# Tuning a minibinder against ribosomal RNA small subunit methyltransferase A

The starting design is a helical minibinder of 94 residues, modelled against ribosomal RNA small subunit methyltransferase A, or possibly one domain of it. All structures and outcomes here come from a structural model: they are plausible predictions that no experiment has checked.

Target sequence: MILNNLNALPSIAKHASKHGIAPIKKYGQNFIFDSSLCDKIVRVSELQENDLVLEIGSGTAGLTRAILACNPKSLTVIETDVRCIPLLMEIRELFPNLHIVHSDATKFDLSSLTHDKITIISNLPYQIGTELVIKWLKKLPLINSMTLMLQKEVVDRICGKVGTKSYGRLSVICQLLCSVEKCFDVNPQAFYPAPKVHSAIVKLVPYNNNALTAELIEKVELITRLAFGKRRKMIKSSLKTLTSCIEDLLAKLKIDNFCRSENLSPQDYLSLAKLCLE

Starting binder: MDLEDEVEEFFNQQFIELYEEVLNNTDITKEKLRKMLEKIQQSLEEYFEKLKEKYKDNPEKMEEIEELQKDMAELFKKLSAKLFRWIEKKRKKK

Backbone model:
Amino acid sequence: MILNNLNALPSIAKHASKHGIAPIKKYGQNFIFDSSLCDKIVRVSELQENDLVLEIGSGTAGLTRAILACNPKSLTVIETDVRCIPLLMEIRELFPNLHIVHSDATKFDLSSLTHDKITIISNLPYQIGTELVIKWLKKLPLINSMTLMLQKEVVDRICGKVGTKSYGRLSVICQLLCSVEKCFDVNPQAFYPAPKVHSAIVKLVPYNNNALTAELIEKVELITRLAFGKRRKMIKSSLKTLTSCIEDLLAKLKIDNFCRSENLSPQDYLSLAKLCLE
Amino acid sequence: MDLEDEVEEFFNQQFIELYEEVLNNTDITKEKLRKMLEKIQQSLEEYFEKLKEKYKDNPEKMEEIEELQKDMAELFKKLSAKLFRWIEKKRKKK
Repeated sequence: MILNNLNALPSIAKHASKHGIAPIKKYGQNFIFDSSLCDKIVRVSELQENDLVLEIGSGTAGLTRAILACNPKSLTVIETDVRCIPLLMEIRELFPNLHIVHSDATKFDLSSLTHDKITIISNLPYQIGTELVIKWLKKLPLINSMTLMLQKEVVDRICGKVGTKSYGRLSVICQLLCSVEKCFDVNPQAFYPAPKVHSAIVKLVPYNNNALTAELIEKVELITRLAFGKRRKMIKSSLKTLTSCIEDLLAKLKIDNFCRSENLSPQDYLSLAKLCLE
Repeated sequence: MDLEDEVEEFFNQQFIELYEEVLNNTDITKEKLRKMLEKIQQSLEEYFEKLKEKYKDNPEKMEEIEELQKDMAELFKKLSAKLFRWIEKKRKKK
């Protein structure tokens, strides 16, 4: 059934051409025509048949097809481009578990889909990709996992290691809330049009951390904003506006006064935030 | 935001209610689809009339607006045709 339905579809390229689909610069569209790349993304996602899957932006529906080939419980596609909707409707005729929502992804509420956990698999539009990740980090109880294609620089920041150039605010918040893995790089030639920079696939899996309250997360965000705003300064200098007792708090945590923001682990930032709230 | 982006955003927004109905109502009629498409067509015509008035003294913008209007009308026509074919196909399978 599934294989026969996939074979009934034209090639990705022919299907997109039939619908006159061309990239729109505002939407940040870089289309994938390579079905092997799409299959690889779904493989690293570890998608299961009972999963409720969300995809942001279908484009040519190459990734959409790869997801449907795994027969998930459902796939919901959020698509703002009116040109892509008829293409998706043709696919839905063969795959009744495909649900199509014409909406702006930045305004879409995940809780409207289900009370169960959602698996997110997407080639994110580069212009809104980081914004979406940050929004989803505030909705992690609804999320099983996220497998995302983003600009390589953004993925490197998400996965940035302590003490490295890529390590920053995004590294801290993502790594406190999720296990993060840079899965693989993608050459610009895999897309049409080819972007100027490389892309990469990142996988984020939320921790089951009942202790991380919204208040605590907000405190971590404040601390990292202050700390990384002055990267070349010692951490005590960067955080002196946070509390007059900053040196006492650093001593409690056995953190060297001469450390810079990049030298504190995500756990160090969390510990510091907890002490500030006591 | 440049003029092309603004026009494309407006165009996509006009389809929100129609696609909500088409995607979620298995019993949508040709008459209802036609009425919704007529409403969208009227909104597009009014939008471009306002845009032409806004830029009536700017020949470069006016030329750009007229080209965008032609492109959007062609896209609207193609999308409309696809939606009517979809309804016909769906009714035959009933």

The binder rests on the target with helices 1 and 3. Its Phe11, Phe15, Tyr19 and Leu79 gather around the target's Val82, while its Val22, Leu23, Leu83 and Trp86 meet the target's Met89. Salt bridges join binder Glu9 to target Lys26 and binder Lys89 to target Glu93.

Each round tests one binder mutation against the parent, the best design so far.

## Round 1: valine in place of Leu23

What does a shorter, branched side chain do here in helix 1?

Result: The variant is predicted to bind worse. Leu23 nestles against the target's Ile85, Met89 and Ile100, and its backbone hydrogen-bonds to Arg92. With valine, the model finds no reliable placement for the binder. Valine may be too short to span those three residues, and it suits helices less well.

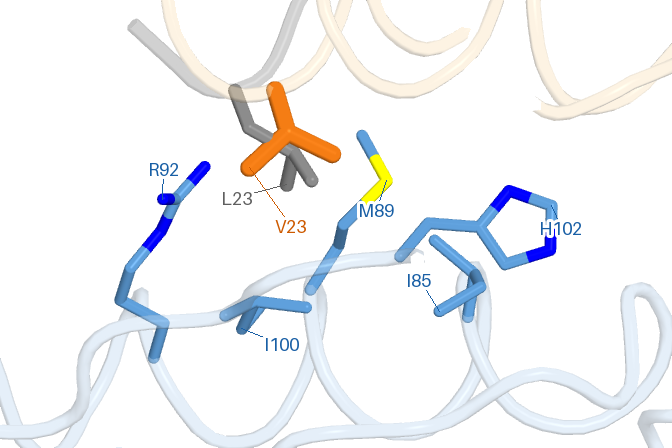
Valine in place of Leu23 near target Ile85, Met89, Arg92 and Ile100, with the old side chain gray, the new one orange and the target's residues blue. The close-ups each come from a single predicted structure, whose polar contacts are dashed; the text goes by what most predictions agree on, which may be fewer bonds.

## Round 2: methionine in place of Glu8

How does an uncharged, flexible side chain fare early in helix 1?

Result: Predicted binding stays about the same, so Glu8 remains. Glutamate touches the target's Ile24, and methionine reaches both Ile24 and Tyr27. The extra contact seems to count for little.

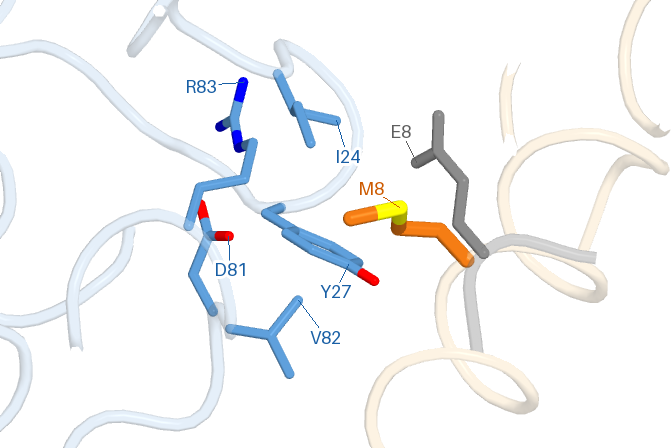
Methionine in place of Glu8, with target Ile24 and Tyr27.

## Round 3: serine in place of Lys82

What happens when a long, charged side chain in helix 3 becomes small and neutral?

Result: There is no clear predicted change, and Lys82 stays. Both residues hydrogen-bond to the target's His19 and touch Pro86, though serine no longer packs against His19. Elsewhere, binder Arg85 comes near the like-charged target Lys18, and the Glu9 salt bridge and Leu23 backbone bond disappear. The retained hydrogen bond may help explain the tolerance.

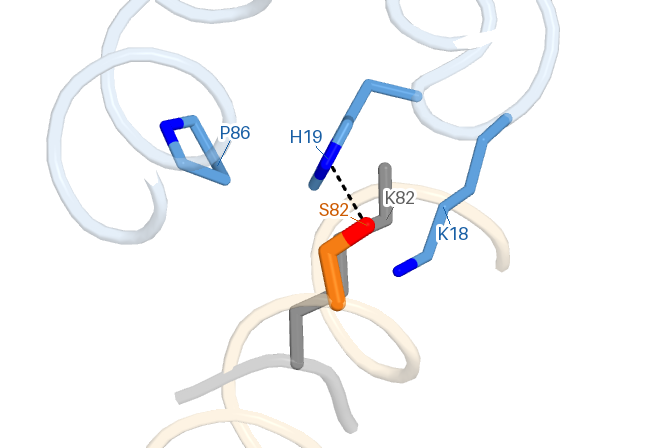
Serine in place of Lys82, with target Lys18, His19 and Pro86.

## Round 4: leucine in place of Phe15

What comes of exchanging this helix 1 ring for an aliphatic side chain?

Result: The mutation brings a large predicted loss. Phe15 lies against the target's Val82, whereas the leucine variant cannot be docked with confidence. Leucine is also hydrophobic, so the ring's size and flat face are probably what matter.

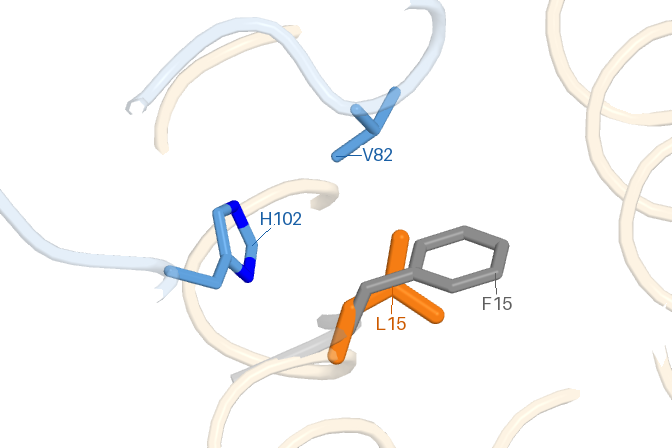
Leucine in place of Phe15, with target Val82 and His102.

## Round 5: tryptophan in place of Leu79

How does helix 3 respond to a much bulkier residue?

Result: This design is predicted to bind far worse. Leu79 fits against the target's Val82 and Pro86. The variant has no trustworthy pose, plausibly because tryptophan's double ring needs more room than this spot offers.

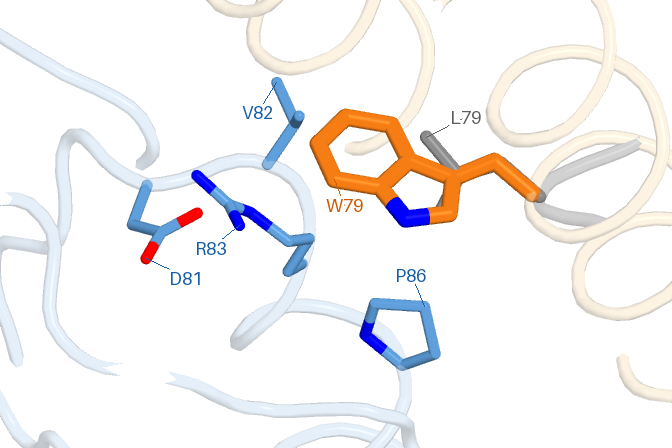
Tryptophan in place of Leu79, laid onto the parent's pose, with target Val82, Arg83 and Pro86.

## Round 6: tryptophan in place of Tyr19

What does a larger aromatic do at this helix 1 position?

Result: A predicted loss follows. Tyr19 packs against the target's Val82, Ile85 and His102, and hydrogen-bonds to the Val82 backbone. Tryptophan leaves the binder's placement uncertain, perhaps because its wider ring fits poorly among those residues.

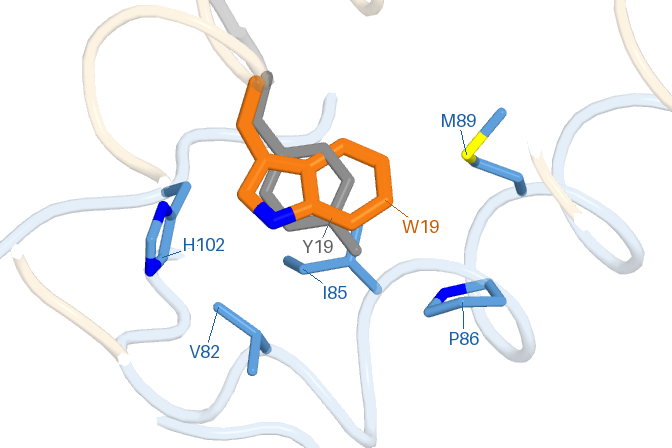
Tryptophan in place of Tyr19, with target Val82, Ile85 and His102.

## Round 7: glutamate in place of Lys89

What follows from reversing a charge late in helix 3?

Result: Predicted binding is essentially unchanged, and Lys89 is kept. Lysine forms a salt bridge with the target's Glu93, while glutamate makes no lasting target contact. The binder's Lys93, about one helical turn along, takes up the bridge and may compensate.

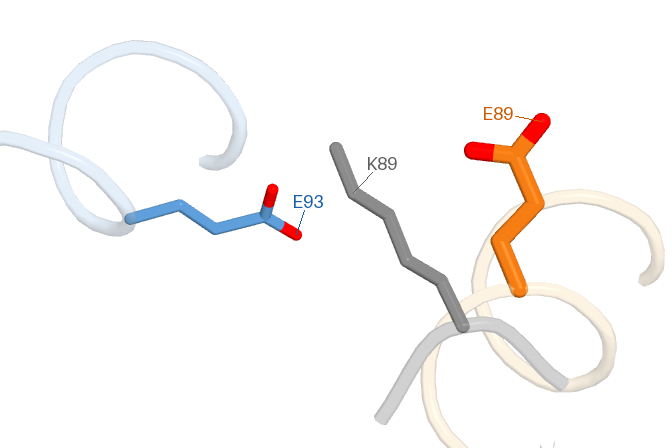
Glutamate in place of Lys89, with target Glu93.

## Round 8: tyrosine in place of Leu23

How does a ring with a hydroxyl compare with leucine?

Result: The tyrosine variant is predicted to bind worse. Leucine's fit against the target's Ile85, Met89 and Ile100 gives way to an unreliable pose. Since valine also falls short, the site appears to select for shape as well as size.

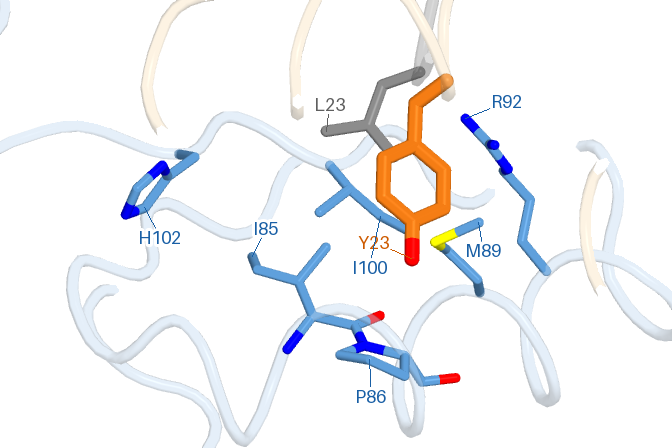
Tyrosine in place of Leu23, laid onto the parent's pose, with target Ile85, Met89, Arg92 and Ile100.

## Round 9: arginine in place of Lys89

Does the kind of positive charge matter here?

Result: The prediction is level with the parent, which stands. Arginine keeps the salt bridge to the target's Glu93 but lacks lysine's packing against it. With glutamate also tolerated, this position looks permissive.

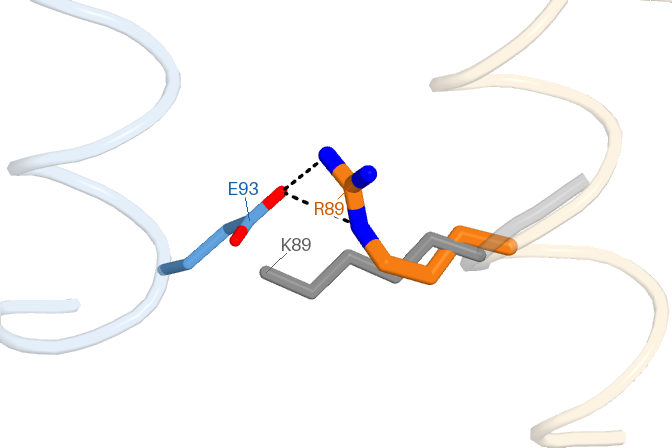
Arginine in place of Lys89, with target Glu93.

## Round 10: phenylalanine in place of Tyr19

What is the effect of removing the hydroxyl from this ring?

Result: The variant is predicted to bind better and becomes the parent. Phenylalanine still packs against the target's Val82, Ile85 and His102. The hydrogen bond to Val82 goes, as does binder Glu9's salt bridge with target Lys26. Burying a hydroxyl costs its contacts with water, and one hydrogen bond may not repay that. Taken with tryptophan, this suggests a preference for a compact, nonpolar ring.

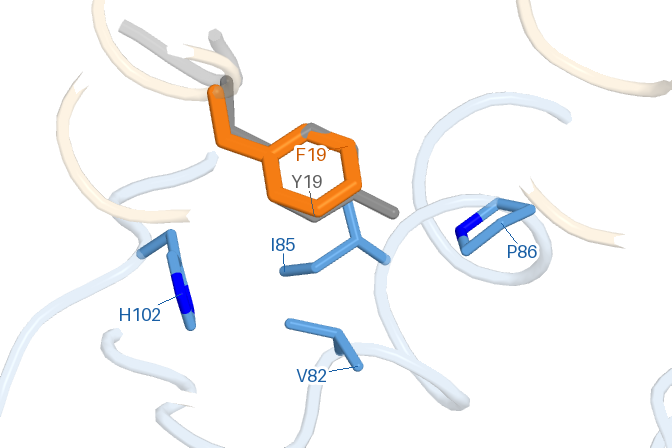
Phenylalanine in place of Tyr19, with target Val82, Ile85 and His102.

## Round 11: histidine in place of Ile16

How does a polar ring compare with a hydrophobic side chain here in helix 1?

Result: This is a predicted gain, and His16 joins Phe19 in the parent. Isoleucine only leans on the target's His102; histidine does so too and adds a hydrogen bond to its backbone. Elsewhere, binder Val22 picks up contact with target Met89, and binder Asn12 loses a backbone hydrogen bond with His102. His102 sits in a strand, where an available backbone group could reward a well-placed polar partner.

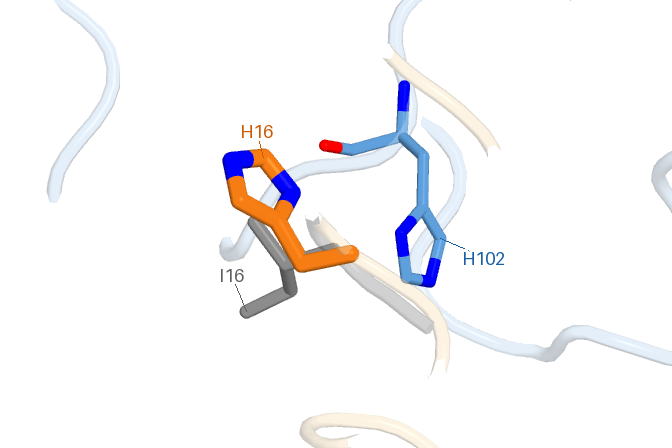
Histidine in place of Ile16, with target His102.

## Round 12: phenylalanine in place of Leu23

What does a purely hydrophobic ring do at this position?

Result: The model predicts far worse binding. Phenylalanine touches the target's Ile85, Met89 and Ile100, as leucine does, but packs against Arg92 without the backbone hydrogen bond. Binder Val22 loses Met89, and binder Lys82 loses its bond to the target's His19 backbone. The rigid ring may nudge the binder out of position.

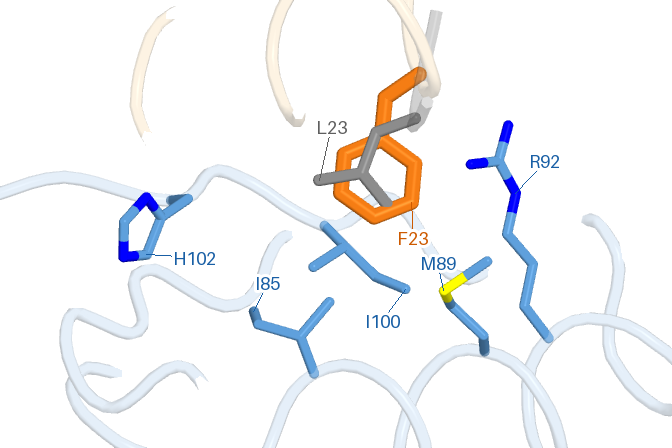
Phenylalanine in place of Leu23, with target Ile85, Met89, Arg92 and Ile100.

## Round 13: glutamate in place of Asp71

What does lengthening an acidic side chain in helix 3 do?

Result: The design is predicted to bind better, so Glu71 is carried forward. Neither residue touches the target consistently, and the contacts offer no explanation. Glutamate generally favors helices more than aspartate does, so it might steady the binder itself.

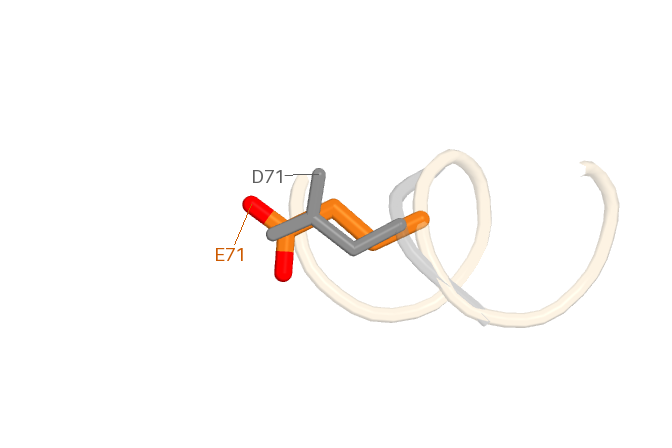
Glutamate in place of Asp71, with no target residue close enough to draw.

## Round 14: phenylalanine in place of Leu23

How does this mutation fare in a parent carrying Glu71?

Result: Again there is a large predicted loss, and Leu23 stays. The ring meets the target's Ile85, Met89 and Ile100, but the backbone bond to Arg92 is missing, and binder His16 no longer packs against target His102. In both parents, the disturbance extends beyond the mutated residue.

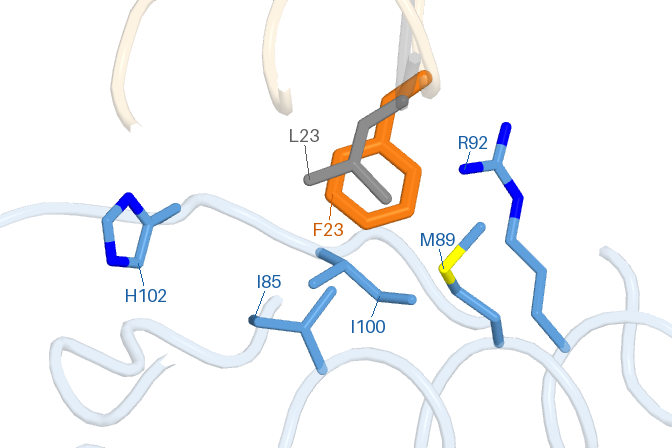
Phenylalanine in place of Leu23, with target Ile85, Met89, Arg92 and Ile100.

## The resulting design

The best design carries histidine in place of Ile16, phenylalanine in place of Tyr19 and glutamate in place of Asp71. It is predicted to bind far better than the start, with a confidently modelled interface.

Final binder: MDLEDEVEEFFNQQFHELFEEVLNNTDITKEKLRKMLEKIQQSLEEYFEKLKEKYKDNPEKMEEIEELQKEMAELFKKLSAKLFRWIEKKRKKK

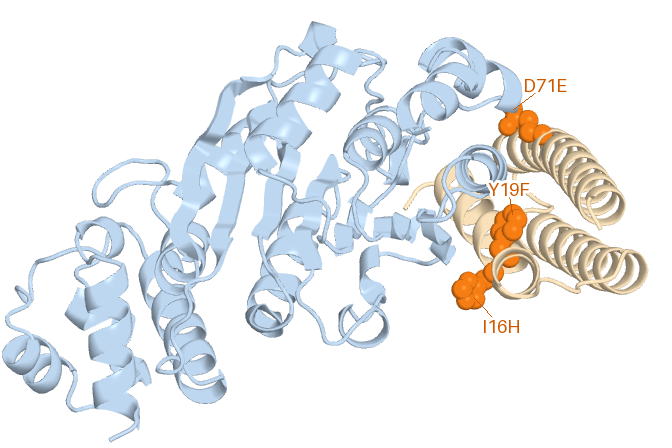
The whole final complex, with the target pale blue, the binder pale orange and the side chains that differ from the start as orange spheres.

## What this target wants from a binder

The predictions favor closely fitted hydrophobic side chains over the target's Val82, Ile85, Pro86, Met89 and Ile100. On the binder, that means phenylalanine at 15 and 19 and leucine at 23 and 79. Binder Phe11, Val22 and Trp86 also cover this surface, though they are untested.

Beside that patch, the predictions favor histidine at binder position 16, hydrogen-bonding to the target's His102 backbone, and away from the target they prefer glutamate to aspartate at 71. Binder positions 8, 82 and 89 tolerate the changes tried without a predicted gain.

The mutations to avoid, by these predictions, alter the fit of the hydrophobic cluster: tryptophan at 19 or 79, leucine at 15, and valine, tyrosine or phenylalanine at 23.